Antibody Fv variants against a DUF2087 domain-containing protein

The target is a DUF2087 domain-containing protein from Pseudonocardiaceae.

Target sequence: MLPEYDKVVRTFIQDGHLVRFPARRGRRRLLLELIASSFEPGRRFPEREVNVVLRAWCAGGQADYVTLRRYLVDEGLLSREHGEYWRTGGWVPVTP

Starting Fv, with heavy (HC) and light (LC) chains each numbered sequentially: VH: EVQLVQSGAEVKKPGSSVKVSCKASGGFSVFSVISWVRQAPGQGLEWMGGITPVLRKANYAQKFQGRVTITADESTSTAYMELSSLRSEDTAVYYCARLDRRYGYPLDSWGQGTLVTVSS VL: NFMLTQPHSVSESPGKTVTISCTRSSGDIRSSFVYWYQQRPGSAPTTVIYRNDGLASGVPDRFSGSIDSSSNSASLTISGLKTEDEADYYCQSSEIFGQSLVFGGGTKLTVL

Every structure and every effect on binding described here comes from a computational prediction, and none has been measured.

Round 1. HC R102Y is predicted to boost binding and is carried forward. In CDR-H3, the arginine rests against target W91, whereas the tyrosine uses its backbone to hydrogen bond with target R87. Nearby, HC Y105 gains a hydrogen bond to the backbone of target S37. Since neither new bond involves the added ring, the benefit may come from how the loop settles against the target.

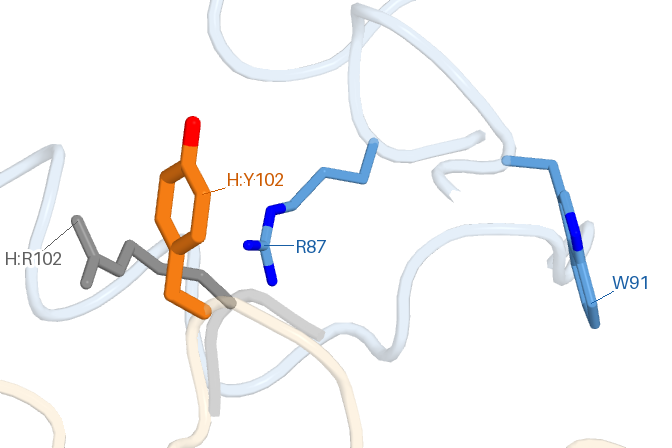
HC R102Y with target R87 and W91, showing the old side chain in gray, the new one in orange and target residues in blue. The close-ups each come from a single predicted structure, whose polar contacts are dashed; the text follows the consensus of the predictions, so the two can differ.

Round 2. LC S31R underperforms the best design so far in silico and is dropped. This CDR-L1 position keeps its backbone hydrogen bond to target R43, but the Fv shifts. HC V30 now meets target L34 and HC E74 forms a salt bridge with target R10. In exchange, HC R56 loses its salt bridge to target D6, HC Y105 its backbone hydrogen bond to target E40, and LC F33 its contact with target R43. Placing a positive charge near R43 may be what forces this trade.

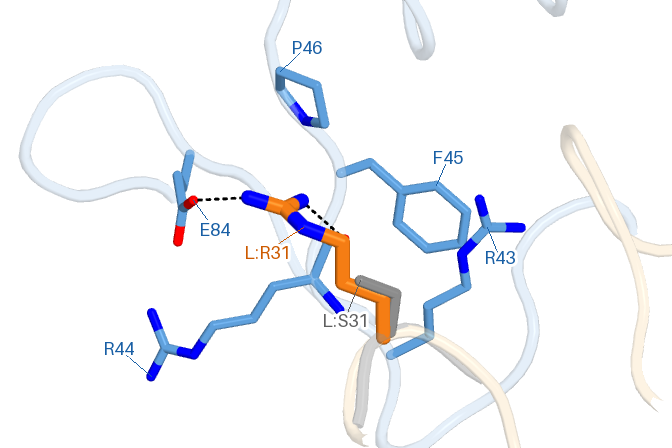
LC S31R with target R43, R44, F45, P46 and E84, with the old binder superimposed on the new pose.

Round 3. With HC D108W, predicted affinity is far lower, so the aspartate stays. It sits in CDR-H3 and only grazes target P96. The tryptophan variant cannot be placed reliably on the target, and so slight a contact does not explain the loss. Perhaps the bulky ring disturbs the base of the loop.

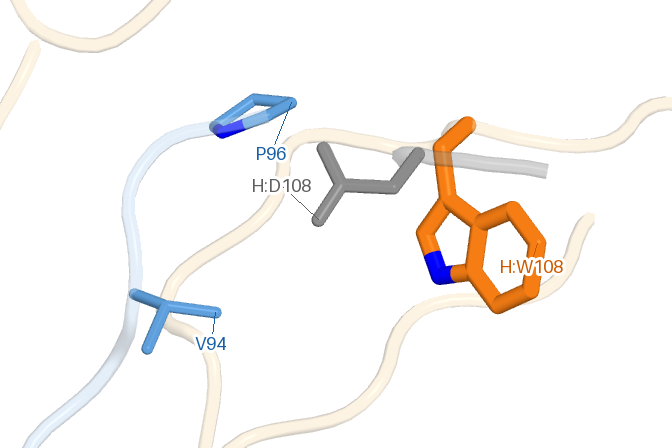
HC D108W with target V94 and P96.

Round 4. HC R101Q is predicted to diminish binding sharply and is discarded. The CDR-H3 arginine lies against target S37, while the glutamine variant has no dependable binding mode to inspect. Glutamine is shorter and neutral, so lost reach, lost charge or both could be responsible.

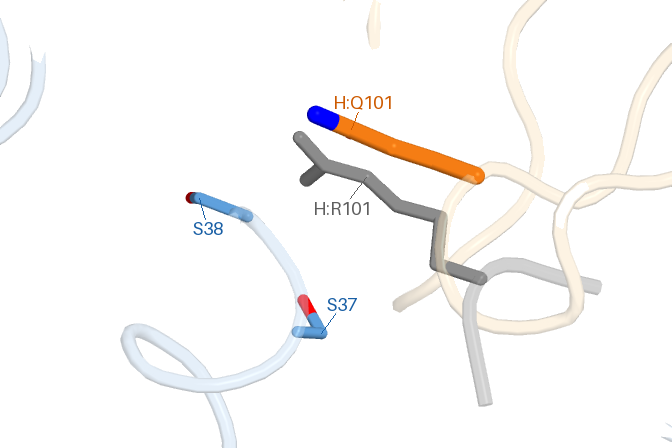
HC R101Q with target S37 and S38.

Round 5. For LC S32E, predicted binding is greatly reduced, and serine is retained. This CDR-L1 serine makes only a glancing contact with target R43. Glutamate might seem a natural partner for that arginine, yet the modelled complex becomes uncertain. Target E40 is also in the neighborhood, so repulsion or crowding is possible, though the contacts cannot settle it.

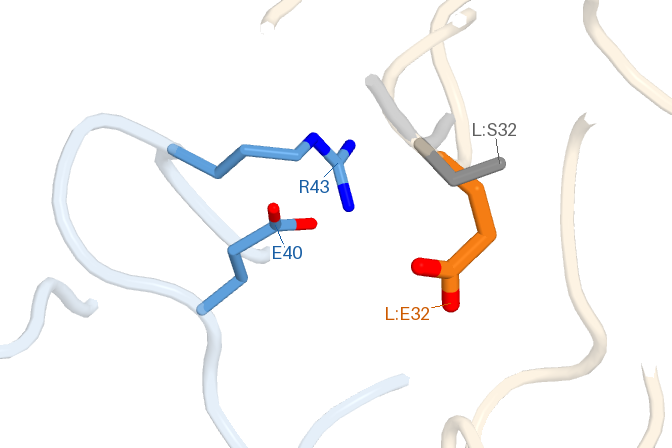
LC S32E with target E40 and R43.

Round 6. HC V30F outperforms the best design so far by a wide margin in silico and joins HC R102Y. In CDR-H1, valine reaches only target Y5. Phenylalanine keeps that contact and extends to target M1, V9, L30 and L34, while HC V54 picks up V9 as well. The larger ring probably covers a hydrophobic, mostly helical patch that valine is too small to fill.

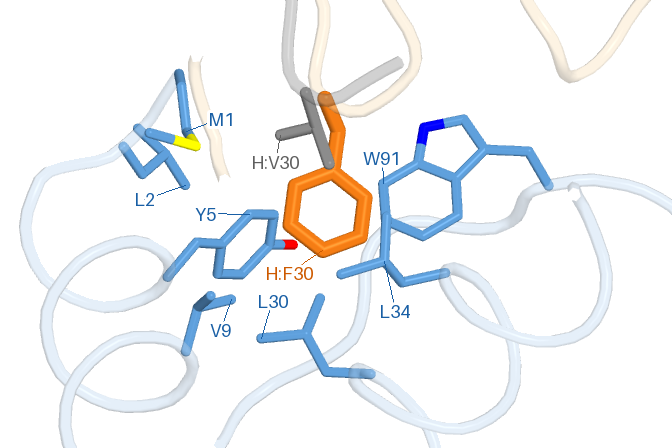
HC V30F with target M1, Y5, V9, L30 and L34.

Round 7. LC F33L leaves predicted binding essentially unchanged and is not adopted. Either side chain at this CDR-L1 position lies along target E40, G42 and R43, although framework residue HC E74 loses contact with target M1 in the variant. A sizeable nonpolar group seems sufficient against this target loop, with no clear need for an aromatic ring.

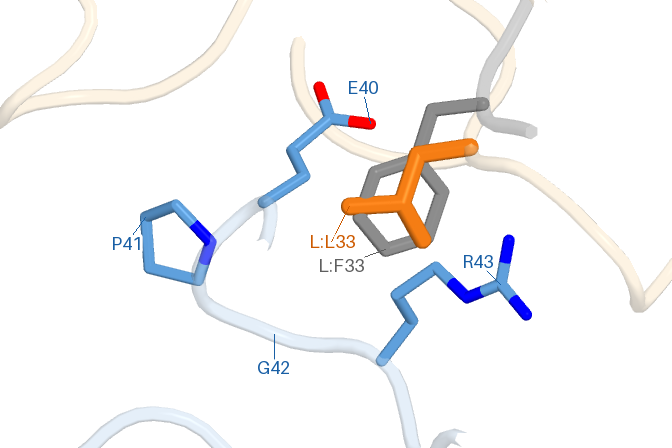
LC F33L with target E40, P41, G42 and R43.

Round 8. HC R56V lowers predicted affinity and is set aside. The CDR-H2 arginine forms a salt bridge with target D6 and leans against target R10 despite their like charges. Valine gives up the bridge and scarcely reaches R10. HC Y102 gains hydrogen bonds to the backbones of target G89 and V92, plus packing with V92, but these apparently do not make up for the missing charge pair.

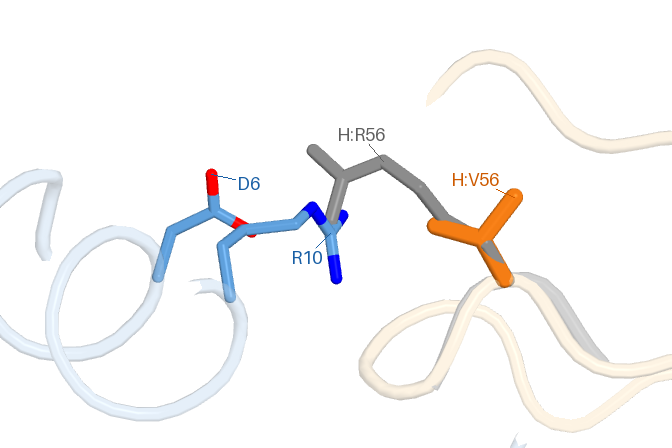
HC R56V with target D6 and R10.

Round 9. HC V54W underperforms badly in silico, so valine remains. From CDR-H2, valine nestles against target M1, V9 and L34. Tryptophan keeps M1 but exchanges the others for target Y5 and D6. Meanwhile HC F30 loses target M1, and HC F31 loses target W91. The indole seems too large for the space valine occupies, and may unsettle the neighboring CDR-H1 rings.

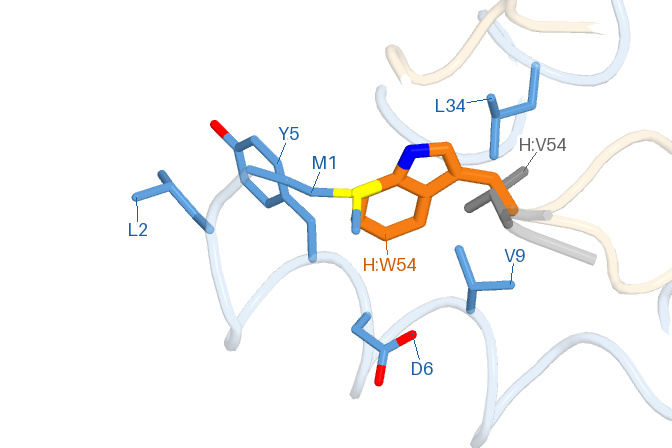
HC V54W with target M1, Y5, D6, V9 and L34.

Round 10. With HC R101K, predicted binding is reduced, and arginine is kept. In the best design so far, the arginine both contacts target S37 and hydrogen bonds to target S38. Lysine retains S37 and makes a backbone hydrogen bond to target R87, but the S38 bond disappears, as does the contact between HC F31 and target W91. Given the larger loss with glutamine, positive charge or length probably helps here, with arginine's guanidinium group offering hydrogen bonding that lysine does not match.

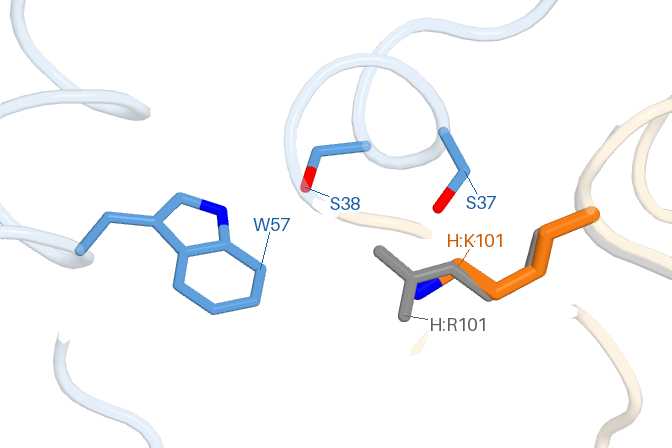
HC R101K with target S37, S38 and W57.

Round 11. HC L55F is predicted to diminish binding severely and is rejected. The CDR-H2 leucine sits among target I13, L34 and W57, and with phenylalanine no trustworthy arrangement emerges. Both residues are hydrophobic, so shape is the likelier problem: a flat, rigid ring may not fit where a branched chain does.

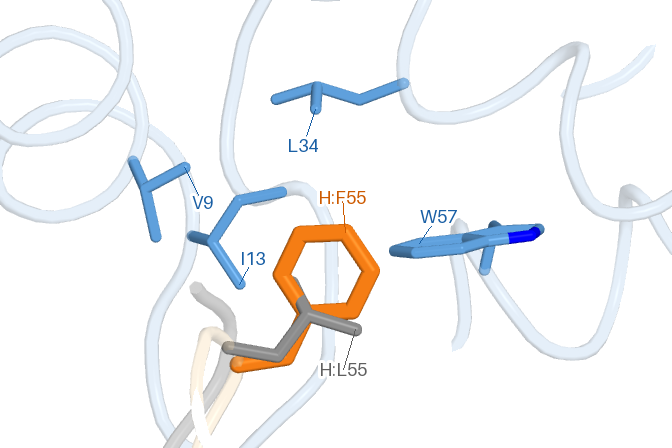
HC L55F with target V9, I13, L34 and W57.

Round 12. HC G104K gives much lower predicted affinity and is not kept. The CDR-H3 glycine just brushes target E40 and P41, and the lysine variant's placement is too uncertain to interpret. Although lysine could in principle pair with E40, the loop may need glycine's small size or backbone flexibility.

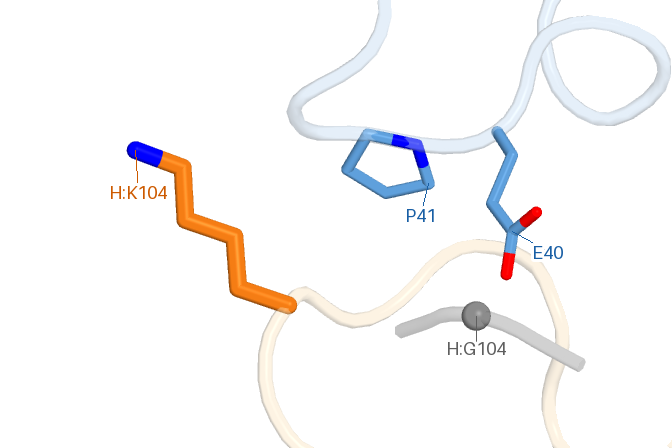
HC G104K with target E40 and P41, with the variant superimposed on the earlier design's pose.

Round 13. After LC R30E, predicted affinity is about the same, and the best design so far stands. Arginine and glutamate alike have only marginal contact with target R43. Tolerance of a full charge reversal suggests that this CDR-L1 side chain lies outside the working interface, in contrast to LC position 32, where glutamate is costly.

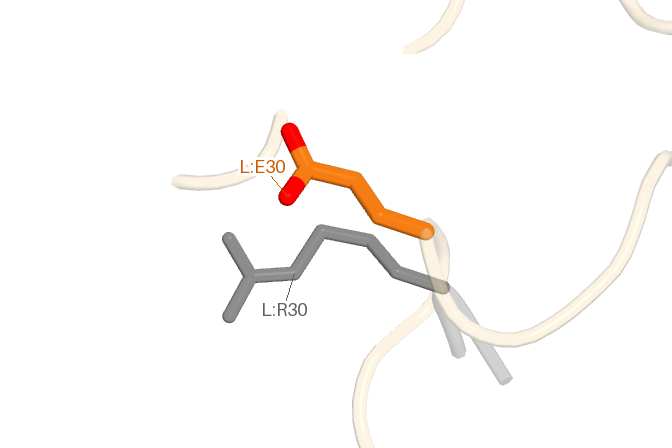
LC R30E, with no target residue close enough to draw.

Round 14. HC F31V strongly underperforms in silico, so phenylalanine stays. Its ring extends from CDR-H1 to target E33, S37 and W91, linking a helix with a loop. The valine variant yields no reliable complex, plausibly because its short side chain cannot span that surface.

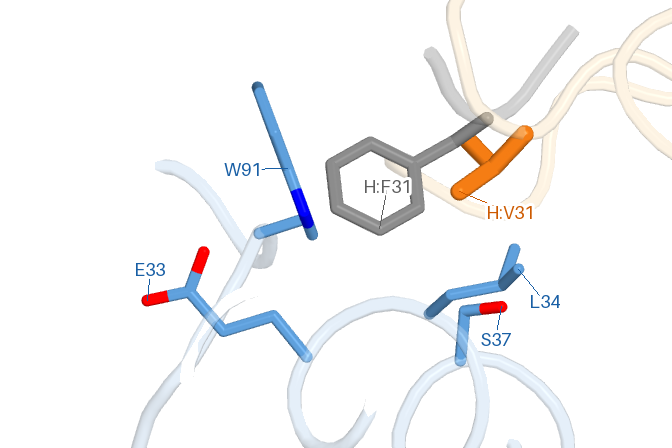
HC F31V with target E33, L34, S37 and W91.

Round 15. With LC F97S, predicted binding is improved, and the mutation is kept. The CDR-L3 phenylalanine rests on target V53 and A56. Serine instead sits against target S38 and hydrogen bonds to its backbone, while HC Y105 gains a hydrogen bond to the backbone of target E40. HC L55 loses target I13 and L34, and HC E74 loses target M1. The new polar contacts appear to outweigh the lost hydrophobic packing.

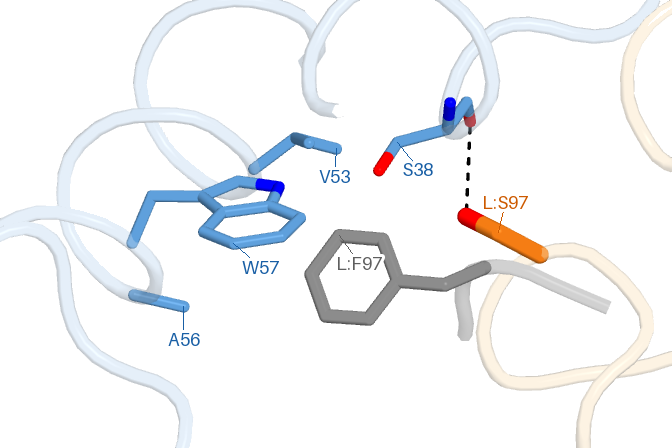
LC F97S with target S38, V53, A56 and W57.

The best design overall is HC V30F + HC R102Y + LC F97S. Its predicted binding is greatly improved over the start, and its interface is modelled with confidence.

Final sequence: VH: EVQLVQSGAEVKKPGSSVKVSCKASGGFSFFSVISWVRQAPGQGLEWMGGITPVLRKANYAQKFQGRVTITADESTSTAYMELSSLRSEDTAVYYCARLDRYYGYPLDSWGQGTLVTVSS VL: NFMLTQPHSVSESPGKTVTISCTRSSGDIRSSFVYWYQQRPGSAPTTVIYRNDGLASGVPDRFSGSIDSSSNSASLTISGLKTEDEADYYCQSSEISGQSLVFGGGTKLTVL

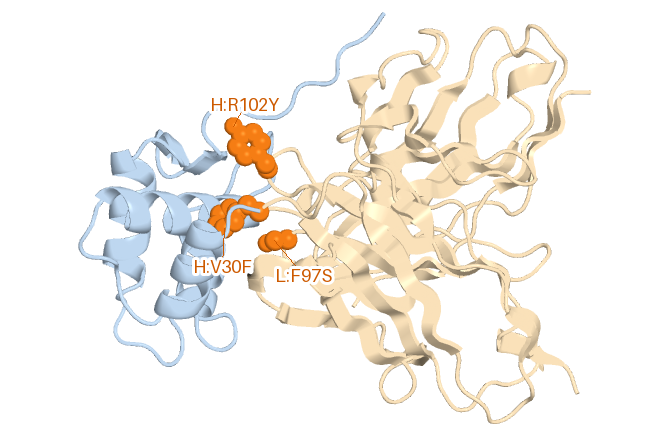
The whole final complex, with the target in pale blue, the binder in pale orange and the side chains that differ from the start as orange spheres.

Against this target, the predictions favor carefully sized hydrophobic residues over the patch formed by target M1, V9, L30 and L34: an aromatic ring at HC 30 and a compact valine at HC 54. Alongside them, they prefer leucine at HC 55 against target W57 and phenylalanine at HC 31 against target E33 and S37. Arginine is favored at HC 56, where it pairs with target D6, and at HC 101, where it bonds to target S38.

Along target S37 to R43, the modelled interface relies largely on hydrogen bonds, supplied by HC Y105, LC Y35, the backbone of LC S31 and a small polar serine at LC 97. Tyrosine is preferred to arginine at HC 102, near target R87. There is some freedom at LC 33, which accepts leucine, and at LC 30, which accepts either charge. The predictions argue against extra bulk at HC 54, 55 and 108, a smaller residue at HC 31, and the charged replacements tried at the small residues HC G104, LC S31 and LC S32.